User: The target is an HPt domain-containing protein from Nonlabens. Where does this minibinder sit on it?

Target: MKKMTYDLSQIKNISDNDPDFIKMMVDTFVKEMPVDLERLAAAVVEEDRVNVHRFAHKMKPSLELFGLKSHEHAHNLEIWGKEDIQKDINEDFMILHQELENTLIELKRDF

Starting binder: DALRELESLFRRFERLIEEISRREGELSEEDREYLDDLVDLFDALVDMAEDDADDPETSEMYEEILERAVRKLEKRFFN

In silico complex, binder last:
């Protein structure tokens, strides 16, 4: 049994299973999340705490809505950017990046 | 202009949530889950709109999603 990286339970609930509304929400996610991911990636490379916080914070609610487990990694990145925490954030970012890339492929396939 | 429409929809959403909260004892578990999920959507849209306010295509997408969410909320709780 192949497990998907997303879970549309919340999306289905708020849309009352309206397929046009679900499609619109999926299309918005597929359009916007790659842009935010690229901006986050650049901020991580530059160790730009302000922009790591900004883009991880922005992405986190959408990751939760679509059921991605890596919202936890976005939270870690957000906190690192906001606070003066000394840690290597590359692992959190790589996990988030990999899961989100998989989710985008799956959503484009399924919708 | 799109930002003003979004702000109007955000205010309307907040008023509707407040009105439904006054009926909290009448809400089923399914109704509470629905409201929690809508609050999550609302939070996502607020954060996205703050960063993308000067992109009219993106602002129009957020406005349409929020408008549909508000209409579904009204239909479910106010008919």
């Amino acid at each position: 049994m192949k497990k998907m990286t997303y879970d549309l339970s919340q999306i289905k609930n708020i849309s009352d299973n309206d397929p046009d509304f679900i499609k619109m929400m999926v299309d918005t996610f597929v359009k916007e999340m790659p842009v935010d991911l690229e901006r986050l990636a650049a901020a991580v490379v530059e160790e730009d705490r302000v922009n790591v916080h900004r883009f991880a914070h922005k992405m986190k609610p959408s990751l939760e809505l679509f059921g991605l487990k890596s919202h936890e990694h976005a939270h870690n990145l957000e906190i690192w950017g906001k606070e003066d925490i000394q840690k290597d954030i590359n692992e959190d970012f790589m996990i988030l990046h990999q899961e989100l890339e998989n989710t985008l492929i799956e959503l484009k396939r399924d919708f | 202009d799109a930002l003003r429409e979004l702000e109007s929809l955000f205010r309307r959403f907040e008023r509707l949530i407040e009105e439904i909260s006054r009926r909290e004892g009448e809400l089923s578990e399914e109704d509470r889950e629905y409201l929690d999920d809508l609050v999550d959507l609302f939070d996502a849209l607020v954060d996205m709109a703050e960063d993308d306010a000067d992109d009219p295509e993106t602002s129009e997408m957020y406005e349409e999603i929020l408008e549909r969410a508000v209409r579904k909320l009204e239909k479910r709780f106010f008919n």

Advisor: The site is mostly helical, with hydrophobic target residues I14, F21, M24, M25 and L65 alongside charged K31, E32 and K58. The binder meets it with helices 2 and 3. All structures and binding effects here are inferred by computation, not observed experimentally.

User: With that binder as the parent sequence, what does E33→S/D37→H/M61→N/K72→H do?

Advisor: It is predicted to be deleterious. H37 loses aspartate's hydrogen bond to target N13, N61 gives up methionine's packing against target T28 and K31, and H72 meets target N13 instead of S15 and F21. The binder shifts, and its Y34 and L41 lose contact with target I14.

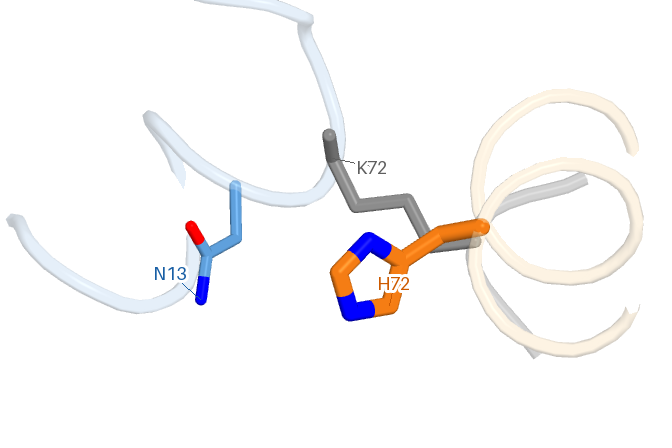
K72→H near target N13, with the old binder overlaid on the new pose, the old side chain gray, the new one orange and target residues blue. In every panel, a dashed line is a polar contact in that particular model; some don't hold up in repeat predictions, and the text doesn't count them.

User: What about Y34→H/Y62→H?

Advisor: The modelled interface deteriorates. In the parent sequence, Y34 hydrogen-bonds to the backbone of target I14, and Y62 rests against target T28. Shorter histidines may not reach as well, but the mutant has no reliable placement to show this.

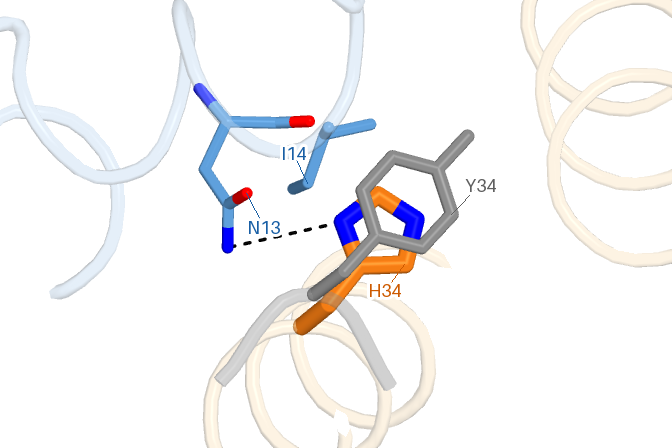
Y34→H beside target N13 and I14.

User: And D43→E/A44→P, in helix 2?

Advisor: This pair is predicted to be deleterious. Both original residues lie by target P61, with A44 packed against it. The new contacts are uncertain, though proline plausibly distorts the helix.

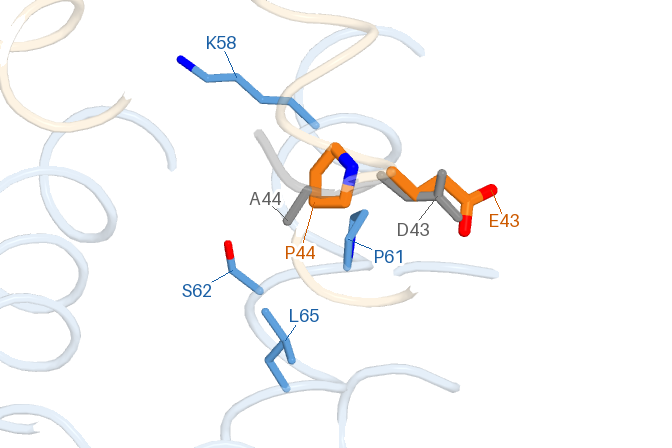
D43→E/A44→P overlaid on the earlier pose, with target K58, P61, S62 and L65.

User: How does Y34→F/D51→R/E64→L fare?

Advisor: The modelled interface deteriorates, and the binder's position becomes unclear. F34 lacks the hydroxyl for bonding to target I14, while R51 replaces a salt bridge to target R54 with possible repulsion. L64 also changes a partner of target M24, so the cause is not isolated.

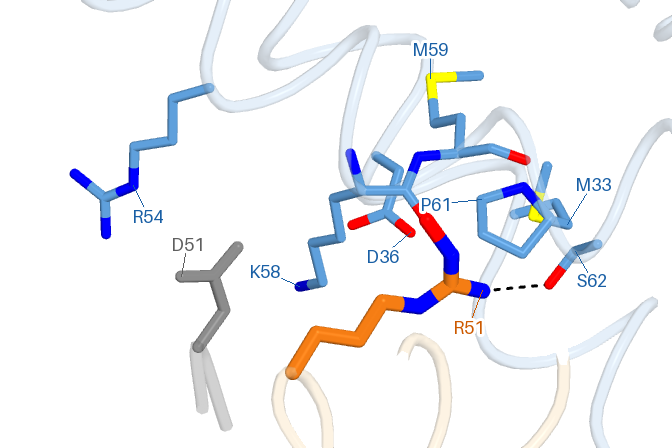
D51→R with target residues including D36, R54 and K58.

User: What happens with L41→F/D52→N/M61→R?

Advisor: The modelled interface improves, and this mutant becomes the parent sequence. On helix 2, F41 keeps leucine's contacts with target I14, M25 and L65 and also reaches F21. N52 trades a salt bridge to target K58 for a hydrogen bond, removing a negative charge near target E32. R61 hydrogen-bonds to target T28. Fuller packing and reduced repulsion may both contribute.

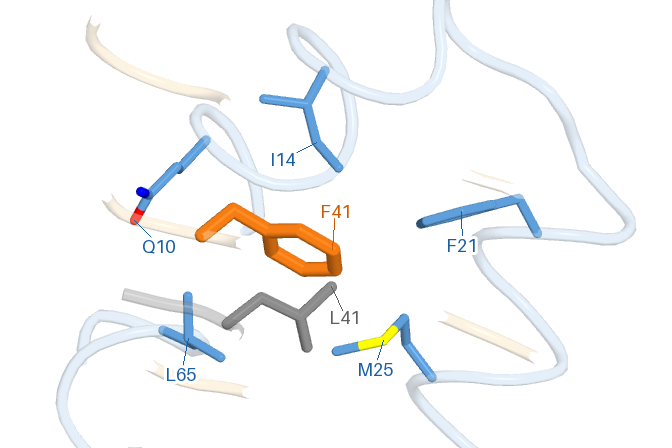
L41→F among target Q10, I14, F21, M25 and L65.

User: And E64→D/R68→G/A69→G, in helix 3?

Advisor: It is predicted to be strongly deleterious. The original residues cover target F21 and M24. No dependable pose emerges, but the glycines probably both remove packing and loosen the helix.

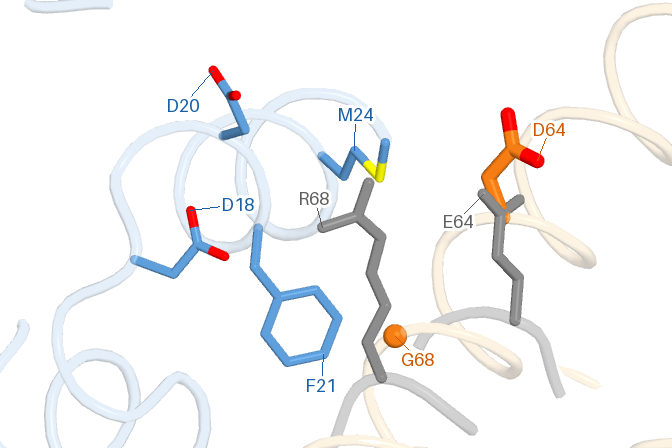
E64→D/R68→G near target D18, D20, F21 and M24.

User: What does L38→V/K72→F do?

Advisor: It is predicted to be beneficial, and both mutations are carried forward. F72 sacrifices lysine's salt bridge to target D18 but lies against target I14, S15, D18 and F21. V38 only grazes target I14, where leucine packs, so the ring's hydrophobic coverage is the likelier explanation.

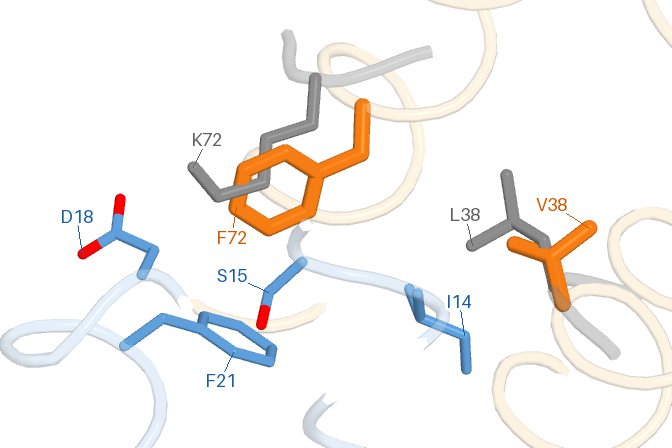
L38→V/K72→F with target I14, S15, D18 and F21.

User: How about E57→M/I65→R?

Advisor: The modelled interface deteriorates sharply. E57 only brushes target K31, but I65 sits on target F21, M24 and M25. Burying arginine's charge there is probably costly, although the mutant cannot be placed with confidence.

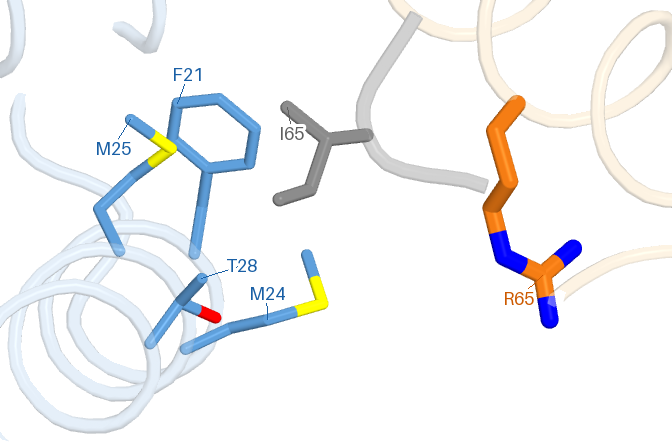
I65→R overlaid on the earlier pose, with target F21, M24, M25 and T28.

User: And D51→G/R68→A?

Advisor: This is predicted to be neutral, so the parent sequence stays. G51 loses contact with target K58, while A68 keeps target F21 but loses M24. Those contacts may be dispensable, or offset by new packing between binder D47 and target P61.

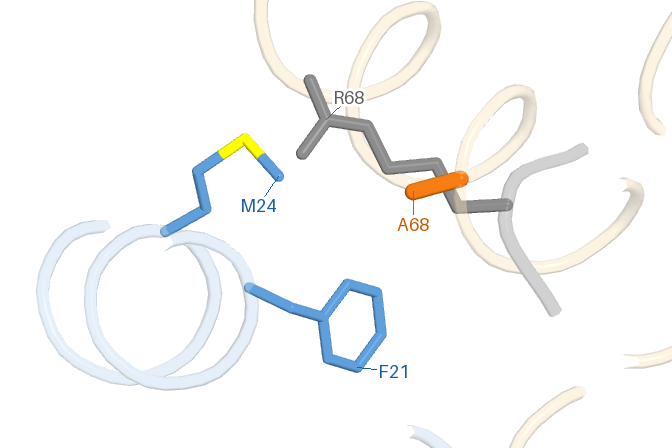
R68→A beside target F21 and M24.

User: What comes of T58→R/R61→W/Y62→H?

Advisor: The modelled interface deteriorates greatly. In the parent sequence, T58 and Y62 hydrogen-bond to target E32, and R61 forms a salt bridge with it. These bonds all disappear, and R58 brings positive charge near target R39 and K58. W61 still rests on target T28, apparently without compensating.

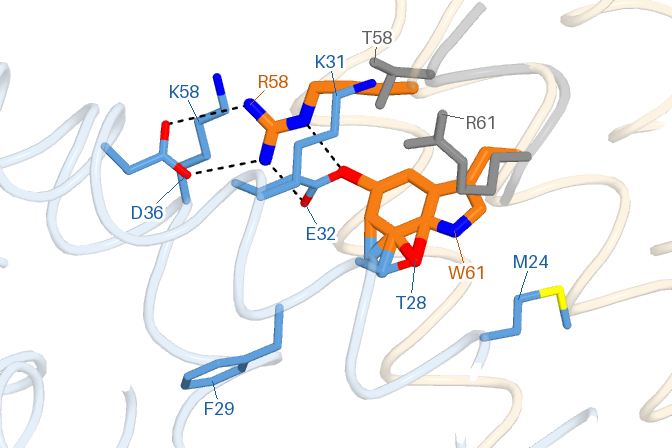
T58→R/R61→W with target residues including T28, E32 and K58.

User: What about D1→S/A2→Q/D37→N/A69→V?

Advisor: The combination is predicted to be beneficial and becomes the parent sequence. V69 reaches target F21, which alanine no longer steadily touches, and N37 keeps the hydrogen bond to target N13. Binder F41 gains target Q10 and I11, and binder L45 gains target M25, suggesting a snugger fit. Binder positions 1 and 2 make no lasting contact.

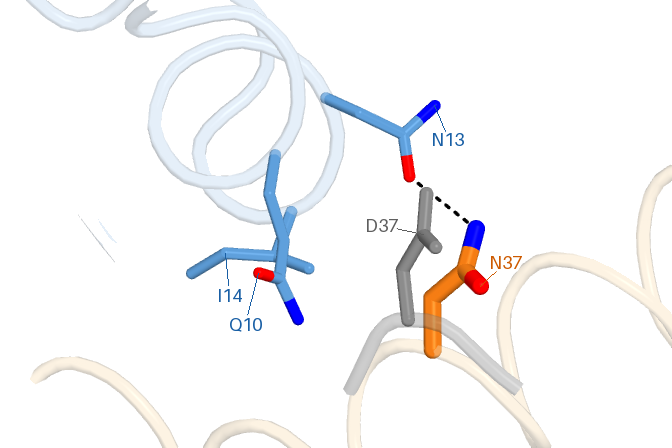
D37→N near target Q10, N13 and I14.

User: And Y34→L/F41→L/E64→L/F72→M?

Advisor: It is predicted to be highly deleterious. Of the broad aromatic contacts, L41 retains only target L65, and M72 only target I14. L34 loses the hydrogen bond to the target backbone, while L64 still meets target M24. Aliphatic side chains seem to cover this surface less well than rings.

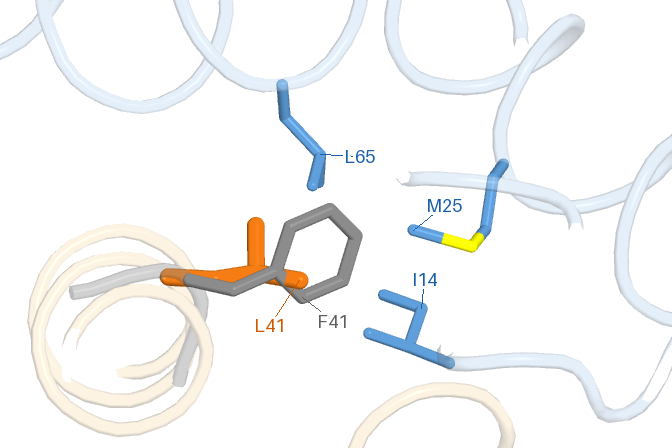
F41→L with target I14, M25 and L65, the old binder overlaid on the new pose.

User: How does D47→E/D51→G compare?

Advisor: The modelled interface is essentially unchanged, and the mutations are not kept. E47 just skims target P61, and G51 loses most contact with target K58. This edge of helix 2 appears to contribute little.

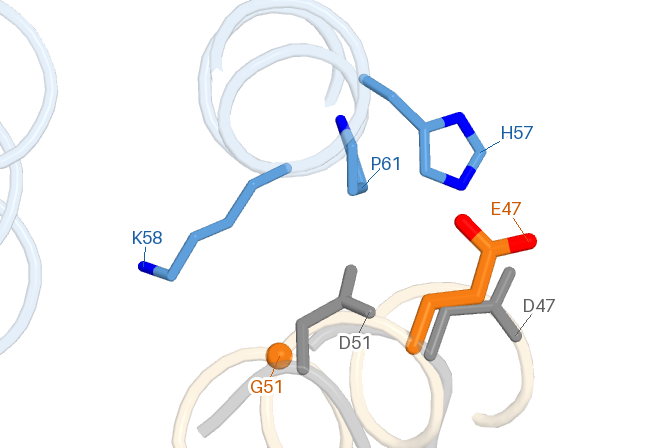
D47→E/D51→G near target H57, K58 and P61.

User: What does M48→T/E57→Q/R61→D do?

Advisor: The modelled interface deteriorates markedly. T48 meets target K58 instead of P61 and S62. D61 takes over E57's salt bridge to target K31 but sits near the negative target E32. Binder A44 and L45 also lose packing, so both repulsion and poorer fit may matter.

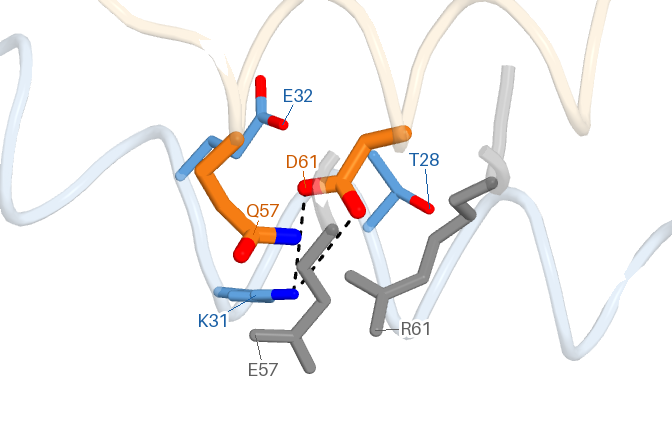
E57→Q/R61→D beside target T28, K31 and E32.

User: And L45→F/E64→I/V69→G/F72→M?

Advisor: This mutant is predicted to be very deleterious. F45 loses leucine's contact with target M25, G69 hardly reaches target F21, and M72 makes only glancing contacts. I64 stays on target M24, but the hydrophobic centre appears to loosen.

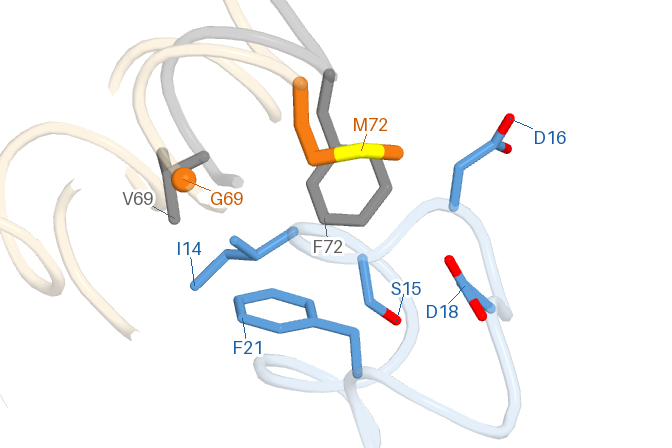
V69→G/F72→M with target I14, S15, D16, D18 and F21.

User: What about F41→L/M48→I/R61→H/F72→Y?

Advisor: The modelled interface deteriorates. L41 keeps only target I14 and L65, and I48 loses target S62. Y72 hydrogen-bonds to target D18 but leaves I14, while H61 hydrogen-bonds to target T28. The new bonds apparently do not repay the lost packing.

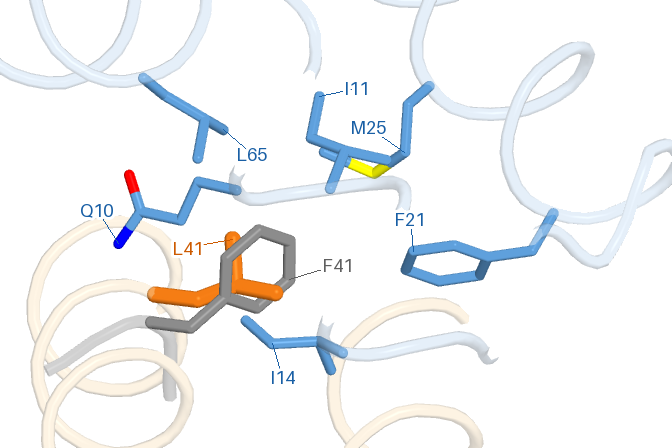
F41→L among target Q10, I11, I14, F21, M25 and L65.

User: How does N37→S/D40→S/E57→I/Y62→G fare?

Advisor: It is predicted to be severely deleterious. S37 loses the hydrogen bond to target N13, I57 the salt bridge to target K31, and G62 all of tyrosine's contacts with target T28 and E32. S40 picks up target P61, seemingly too little to compensate.

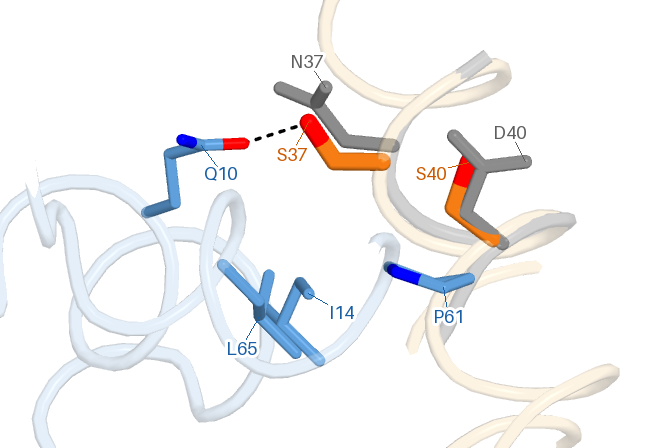
N37→S/D40→S with target Q10, I14, P61 and L65, the old binder overlaid on the new pose.

User: And N37→D/T58→S?

Advisor: The pair is predicted to be neutral and is not adopted. D37 loses the hydrogen bond to target N13, and S58 has only faint contact with target E32. The contacts do not explain why these losses are tolerated.

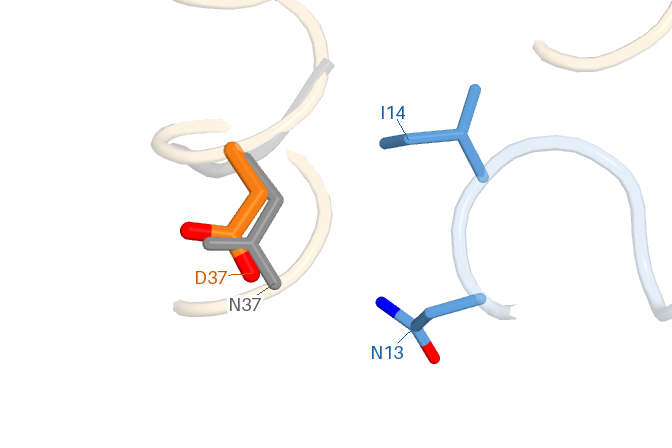
N37→D beside target N13 and I14.

User: Which design is best overall?

Advisor: The one carrying D1→S/A2→Q/D37→N/L38→V/L41→F/D52→N/M61→R/A69→V/K72→F. Its interface is confidently modelled and predicted to be far better than the starting one.

Final binder: SQLRELESLFRRFERLIEEISRREGELSEEDREYLDNVVDFFDALVDMAEDNADDPETSERYEEILERVVRFLEKRFFN

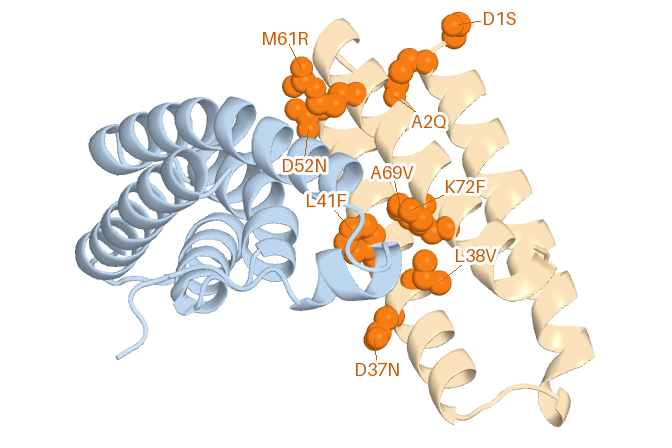
The final complex, with the target pale blue, the binder pale orange and side chains that differ from the start as orange spheres.

User: What does this target want from a binder?

Advisor: The predictions favor broad hydrophobic coverage of target I14, F21, M24, M25 and L65. The binder supplies it through phenylalanines at 41 and 72, supported by aliphatic L45, I65 and V69, while M48 extends it to target P61.

Around that centre, they favor matched polar partners: binder Y34 for the backbone of target I14, uncharged N52 for target K58, E57 for target K31, and Y62 for target E32. Binder positions 47 and 51 tolerate some change, and 68 accepts alanine.

They disfavor smaller side chains in place of the interface aromatics, charge at binder position 65, acids near target E32, and proline or glycine in the central contact stretches. Because the mutations come in groups, each single-position preference remains an inference.